# Substitutions in a minibinder against an S1 motif protein

The target was an S1 motif domain-containing protein from Nitrososphaerota.

Target sequence: MPKIDDLVIGTITSVSGNSWFADINSCYQGMLLGQDVFGRGSYPTATEMRERLDKGDIVFAKIANFDRQREPLISIADKNLGRIDSGELVRISPTRIPRLIGKRGSMIQMIEASTNATLTVGQNGLVVVSCEETNGLLKALAAIRMVDEQAHLVDLTDRVKKMLENDGV

Starting binder: DDEDREELAEIIANHFETLDNLRARGYDADDPAGRPIYEDVFDNFVDGLIKLARRVRAKARRQ

All structures and binding outcomes here were computed, not measured.

## 1. E6->R + R25->M

Binder E6 had no lasting target contact. R25 lay against target F21, M31 and E71, hydrogen-bonded to Q29 and formed a salt bridge with E71. Predicted binding improved, and this variant became the parent.

R6 also stayed clear of the target. M25 gave up the side-chain polar bonds but kept the packing and a backbone hydrogen bond with E71, while binder N21 gained a bond to target S19. Methionine plausibly suited the nonpolar F21/M31 patch, though neither substitution was tested alone.

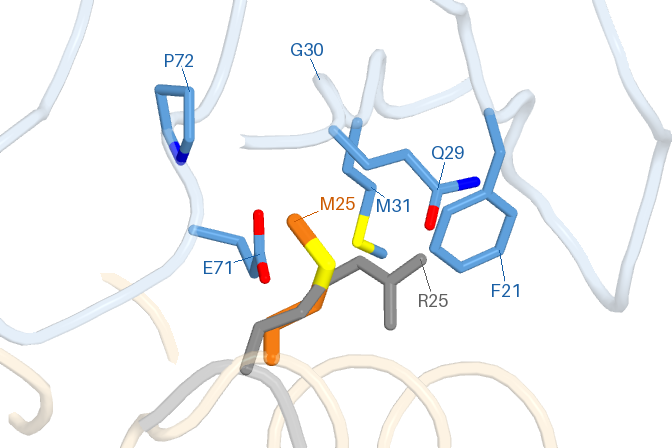
R25->M beside target F21, M31 and E71, with the old side chain gray, the new one orange and target residues blue. Throughout, dashed lines are the polar contacts of just the one model drawn; the discussion ignores those that don't recur across predictions.

## 2. K51->R

Binder K51, in the second helix, hydrogen-bonded to the backbone of target R40 and rested on G41. In this variant, the modelled interaction was preserved, and the parent was retained.

R51 kept those contacts and added a hydrogen bond to target S42, with no evident benefit.

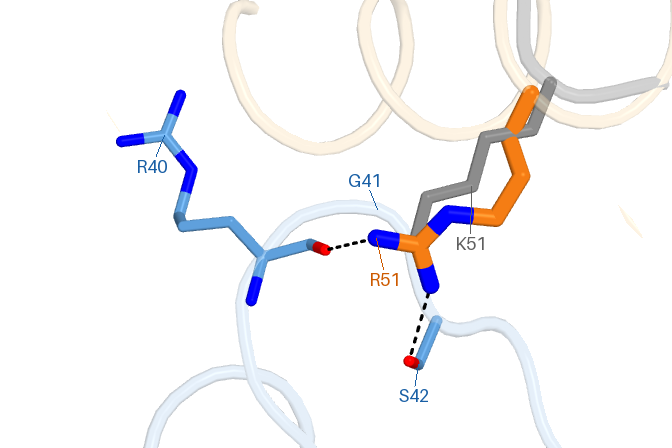
K51->R beside target R40, G41 and S42.

## 3. T18->W + D47->E

Binder T18 hydrogen-bonded to the backbone of target N18, and D47 formed a salt bridge with target R40. The pair appeared to compromise predicted binding severely and was discarded.

The variant could not be placed reliably on the target, so no contacts explained the loss. Tryptophan may have been too bulky for threonine's site, but the longer acid could also have contributed.

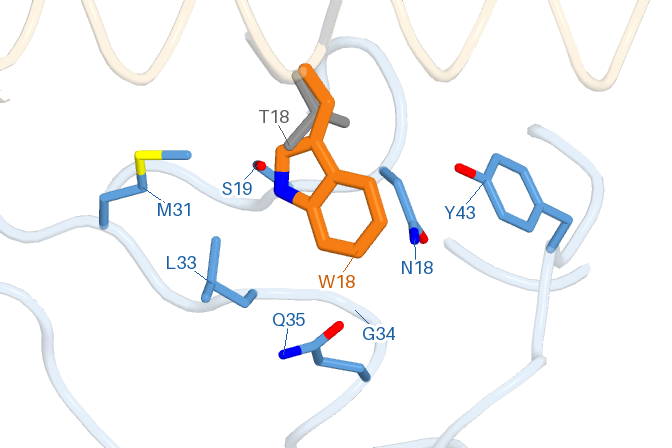
T18->W near target N18, S19, M31 and L33.

## 4. E10->N + N44->P

Binder E10 made no persistent contact, whereas N44 hydrogen-bonded to target Q35 and the G41 backbone. This variant was expected to bind less avidly than the parent and was dropped.

N10 remained unengaged, and P44 merely leaned on Q35. Binder D40 lost its hydrogen bond to Q35, and D47 its salt bridge. Proline lacks a backbone NH and may have distorted the second helix.

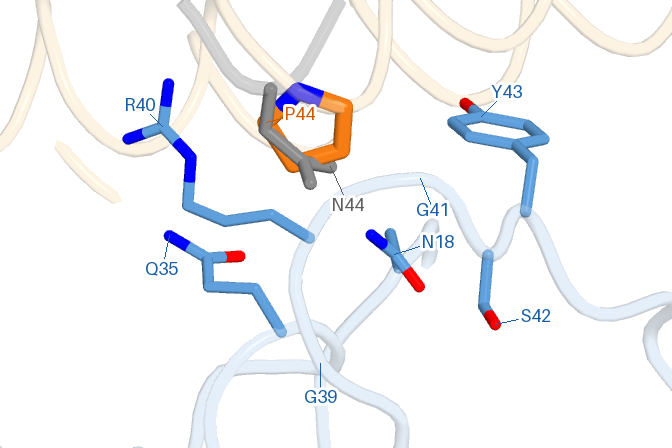
N44->P near target Q35, G41 and S42.

## 5. E10->R

Binder E10, in the first helix, was still making no stable contact. With arginine there, the modelled interface bound better, and the variant became the parent.

R10 hydrogen-bonded to the backbone of target Y43 and P44 and lay against T45. Its long side chain likely helped by offering donors to backbone carbonyls, which glutamate cannot do.

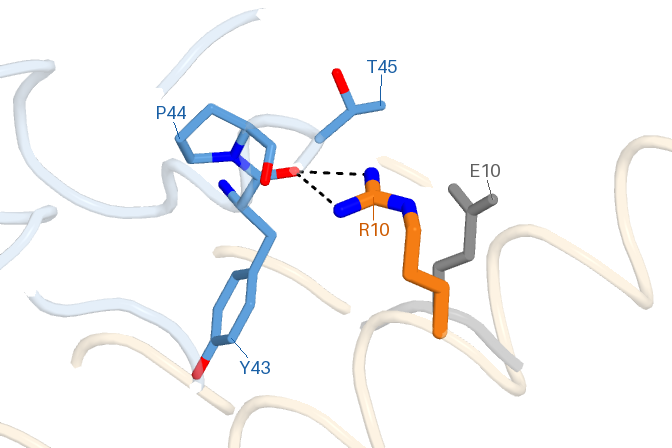
E10->R beside target Y43, P44 and T45.

## 6. K51->L

Binder K51 touched target G41 and bonded to the R40 backbone. Relative to the parent, predicted binding persisted unchanged, and leucine was not adopted.

L51 kept only the G41 contact. As with arginine, hydrogen bonding from this position seemed to matter little.

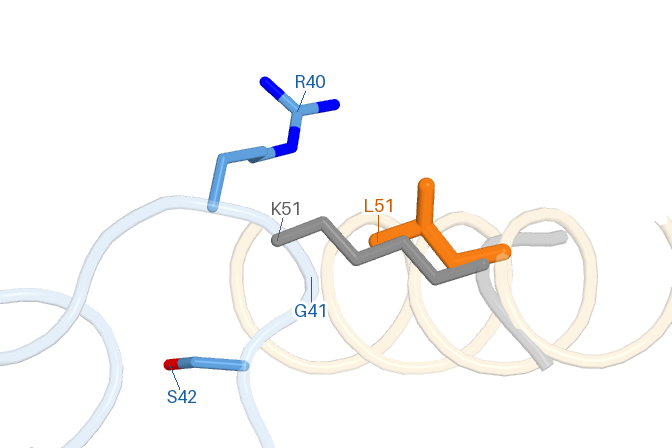
K51->L beside target R40, G41 and S42.

## 7. R10->E + M25->N + N44->D

Binder R10 held the target's Y43–T45 loop, M25 covered F21 and M31, and N44 bonded to Q35 and G41. The computed interaction was greatly weakened, so the parent stayed.

No trustworthy bound arrangement emerged. Reversing the R10 gain and putting a short polar residue on a nonpolar patch were both plausible causes, but the three effects could not be separated here.

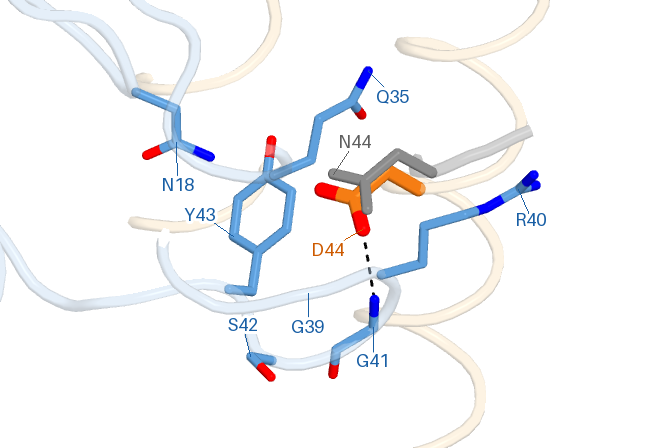
N44->D near target N18, Q35 and G41.

## 8. D31->Y + N44->Q + D47->Y

Binder D31 and D47 formed salt bridges with target R70 and R40, respectively, and N44 bonded to Q35 and G41. These substitutions appeared to compromise predicted binding badly and were rejected.

Y31 hydrogen-bonded to target D67, Q44 shifted its bonds to the G39 and S42 backbone, and the tyrosines lay against the target arginines. The new contacts probably failed to compensate for the lost salt bridges, although Q44 may have shared the blame.

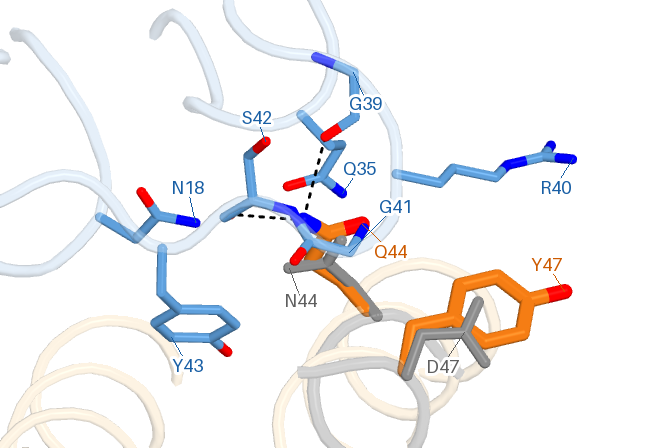
N44->Q + D47->Y near target Q35, G39, R40 and S42.

## 9. R10->W + H15->L + D40->F

Binder R10 bonded to the backbone of target Y43 and P44, H15 grazed Y43, and D40 hydrogen-bonded to Q35 while sitting near the like-charged D36. The variant was predicted to bind far less avidly and was set aside.

W10 kept the backbone bonds, L15 still only brushed Y43, and F40 settled against target L33 and Q35. The side-chain bonds from binder positions 40 and 44 to Q35 disappeared, but the contacts did not readily explain so large a loss.

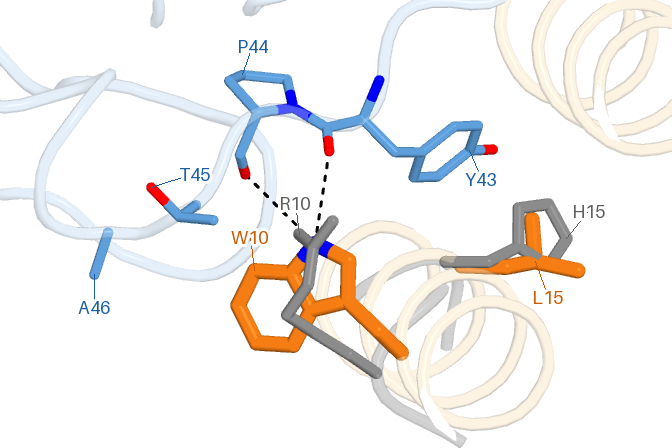
R10->W + H15->L near target Y43, P44 and T45.

## 10. R10->Y + E17->Y + F45->Y

Binder R10 engaged the target's Y43–T45 loop, E17 hydrogen-bonded to S16 and the G17 backbone, and F45 skimmed Y43. The modelled interface bound worse, and the parent was kept.

Y10 lost the bond to target Y43, Y17 only rested on G17, and Y45 stayed peripheral. Binder T18 and N21 also lost bonds to target N18 and S16, suggesting that the added rings unsettled the first helix's fit.

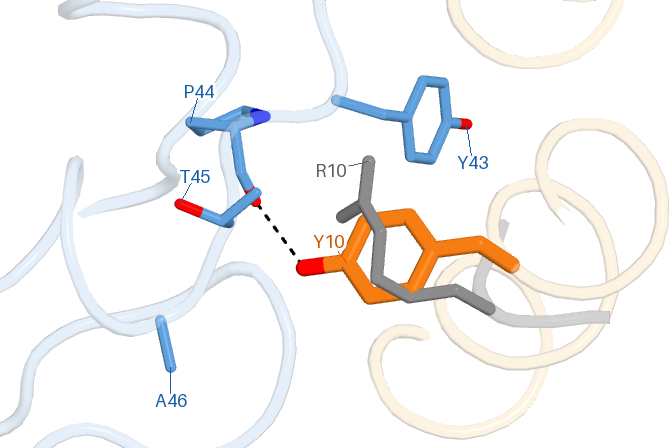
R10->Y beside target Y43, P44 and T45.

## 11. G26->Q + N44->Q

G26, in the binder's loop, had marginal contact with target R70, and N44 bonded to Q35 and G41. Predicted binding deteriorated, and neither substitution was kept.

Q26 lay against R70 and bonded to it through the backbone. Q44 traded the Q35 hydrogen bond for one to the S42 backbone, while binder L22 lost touch with target M31. The loop may have needed glycine's flexibility, or glutamine may have been too long at position 44.

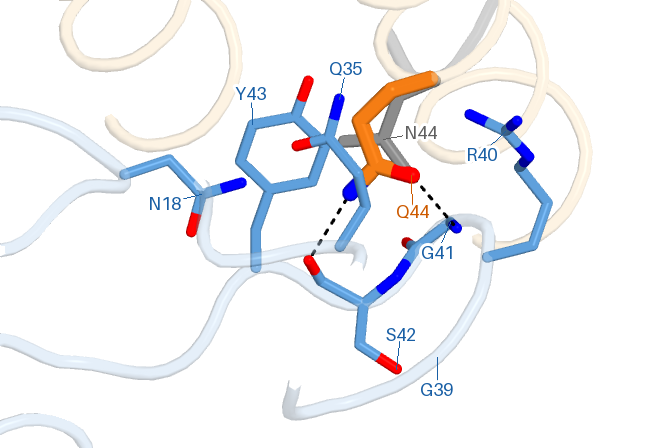
N44->Q near target Q35, G41, S42 and Y43.

## 12. N44->D

Binder N44 hydrogen-bonded to target Q35 and the G41 backbone. With aspartate, the computed interaction was preserved, and the parent remained in place.

D44 kept the G41 bond, bonded to target N18 instead of Q35, and touched R40 and Y43. A polar residue of the same size apparently sufficed, pointing to the other substitutions as the main trouble in variant 7.

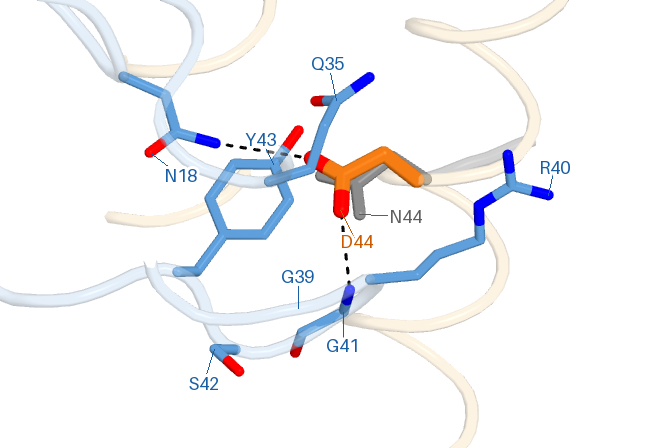
N44->D near target N18, Q35, G41 and Y43.

## 13. N14->A + E17->T + D40->R

Binder N14 lay against target G17 and Y43, E17 bonded to S16 and G17, and D40 bonded to Q35 near the acidic D36. The combination appeared to boost predicted binding and became the parent.

Binder R40 replaced the like-charge pairing with a salt bridge to target D36. A14 kept its packing, and T17 touched G17 without hydrogen bonds. Binder H15 and F45 now engaged target Y43, and N44 bonded to the S42 backbone instead of Q35. Charge reversal was a likely contributor, and smaller side chains may have let the first helix sit closer, but no variant isolated either effect.

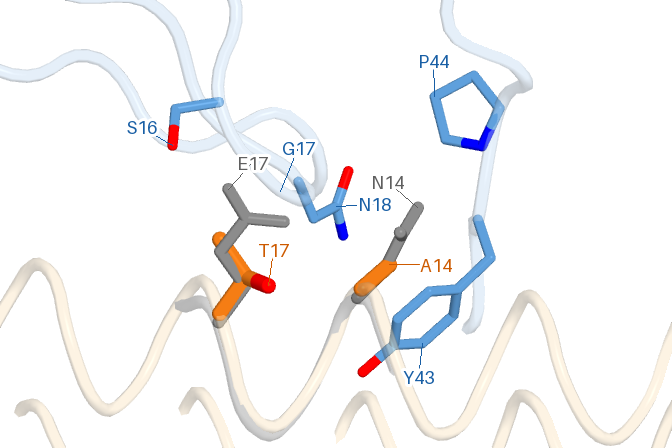
N14->A + E17->T beside target S16, G17 and Y43.

## 14. I12->V + A33->V + V46->R

Binder I12 and V46 had no sustained target contact, and A33 just reached target D67 and R70. This variant was expected to bind about as avidly as the parent and was not carried forward.

V12 and R46 stayed off the interface, and V33 made only glancing contact, which probably explained the tolerance. Binder H15 lost its bond to target Y43 without a clear penalty.

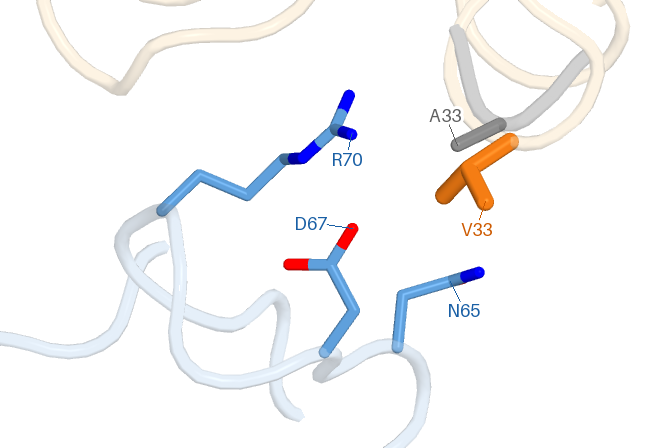
A33->V near target N65, D67 and R70.

## 15. N44->D + K51->L

Binder N44 bonded to the backbone of target G41 and S42, and K51 to that of R40. The modelled interface bound no differently, so the parent stood.

D44 again bonded to target N18 and G41, and L51 rested on G41. Substitutions tolerated separately were thus also tolerated together in the newer parent.

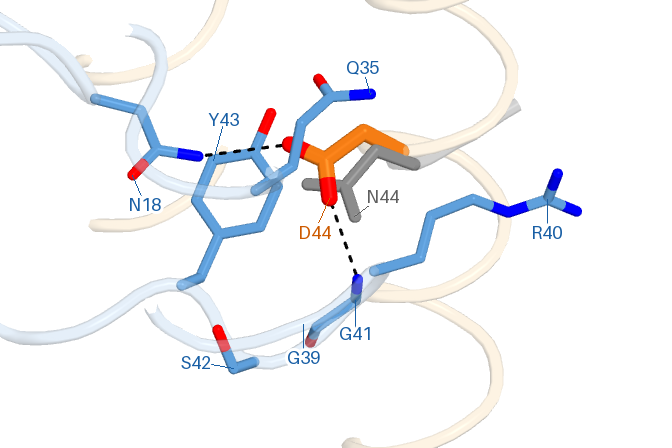
N44->D near target N18, Q35, G41 and S42.

## 16. R10->P + I11->L

Binder R10 bonded to the backbone of target Y43 and P44, and I11 lay against Y43. Predicted binding deteriorated, and the pair was discarded.

L11 kept the Y43 contact, but P10 no longer engaged the target. Proline was the likelier cause, since it removed arginine's donors and could disturb the helix.

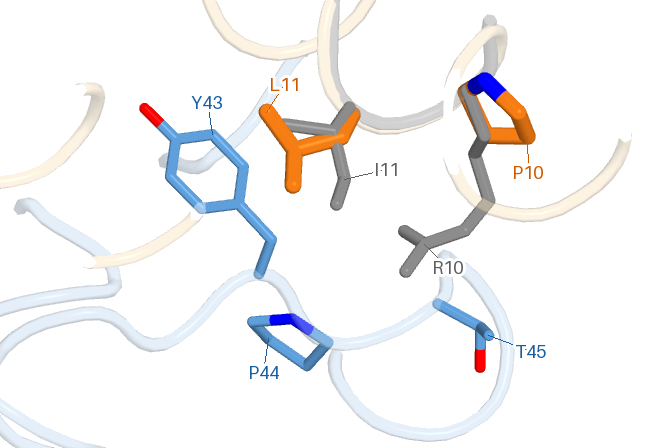
R10->P + I11->L beside target Y43, P44 and T45.

## 17. N21->E + R40->Y

Binder N21 hydrogen-bonded to target S16 and S19 and touched F21 and M31, while binder R40 paired with D36. The computed interaction was sharply weakened, and the parent was retained.

E21 kept only a bond to the S16 side chain and contact with F21. Y40 hydrogen-bonded to D36 without a salt bridge, and binder M25 slipped off target F21. Losing the amide donor and losing the charge pair may both have hurt.

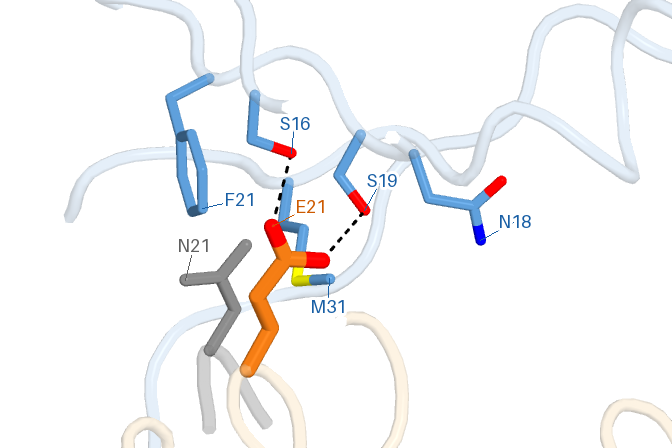
N21->E near target S16, S19, F21 and M31.

## The resulting design

The best design was variant 13, carrying E6->R + E10->R + N14->A + E17->T + R25->M + D40->R. It was predicted to bind far better than the starting binder, with a confidently modelled interface.

Final binder: DDEDRRELARIIAAHFTTLDNLRAMGYDADDPAGRPIYERVFDNFVDGLIKLARRVRAKARRQ

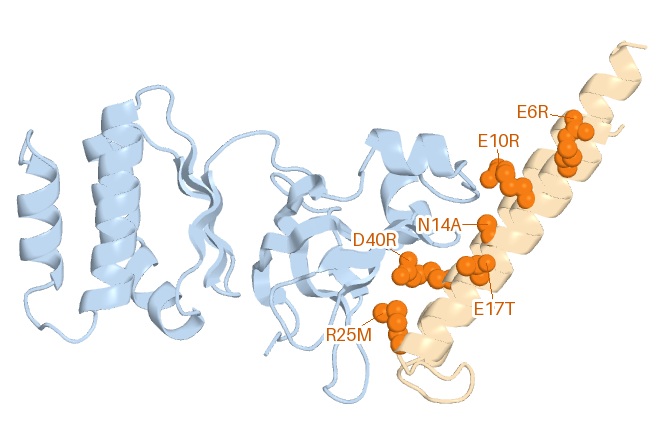
The final complex, with the target pale blue, the binder pale orange and side chains that differ from the start as orange spheres.

## What the predictions favored

The clearest preference, and the only gain from a lone substitution, was arginine at binder position 10, donating hydrogen bonds to the backbone of target Y43 and P44. The other gains came in combinations: methionine at 25 against target F21 and M31, small residues at 14 and 17 beside target G17, and arginine at 40 opposite target D36.

The best design also kept binder T18 and N21 bonded to the target's S16–S19 stretch, and D31 and D47 paired with target R70 and R40. Nonpolar binder residues I11, L22, I37 and V41 covered target Y43, M31, L73 and L33, respectively. Binder position 44 accepted a short polar side chain, asparagine or aspartate, and position 51 tolerated lysine, arginine or leucine.

On evidence from combined substitutions, the predictions disfavored proline in the helices, aromatic residues in place of polar contacts, glutamine at 44 and glutamate at 21. Additional contacts alone did not ensure better predicted binding.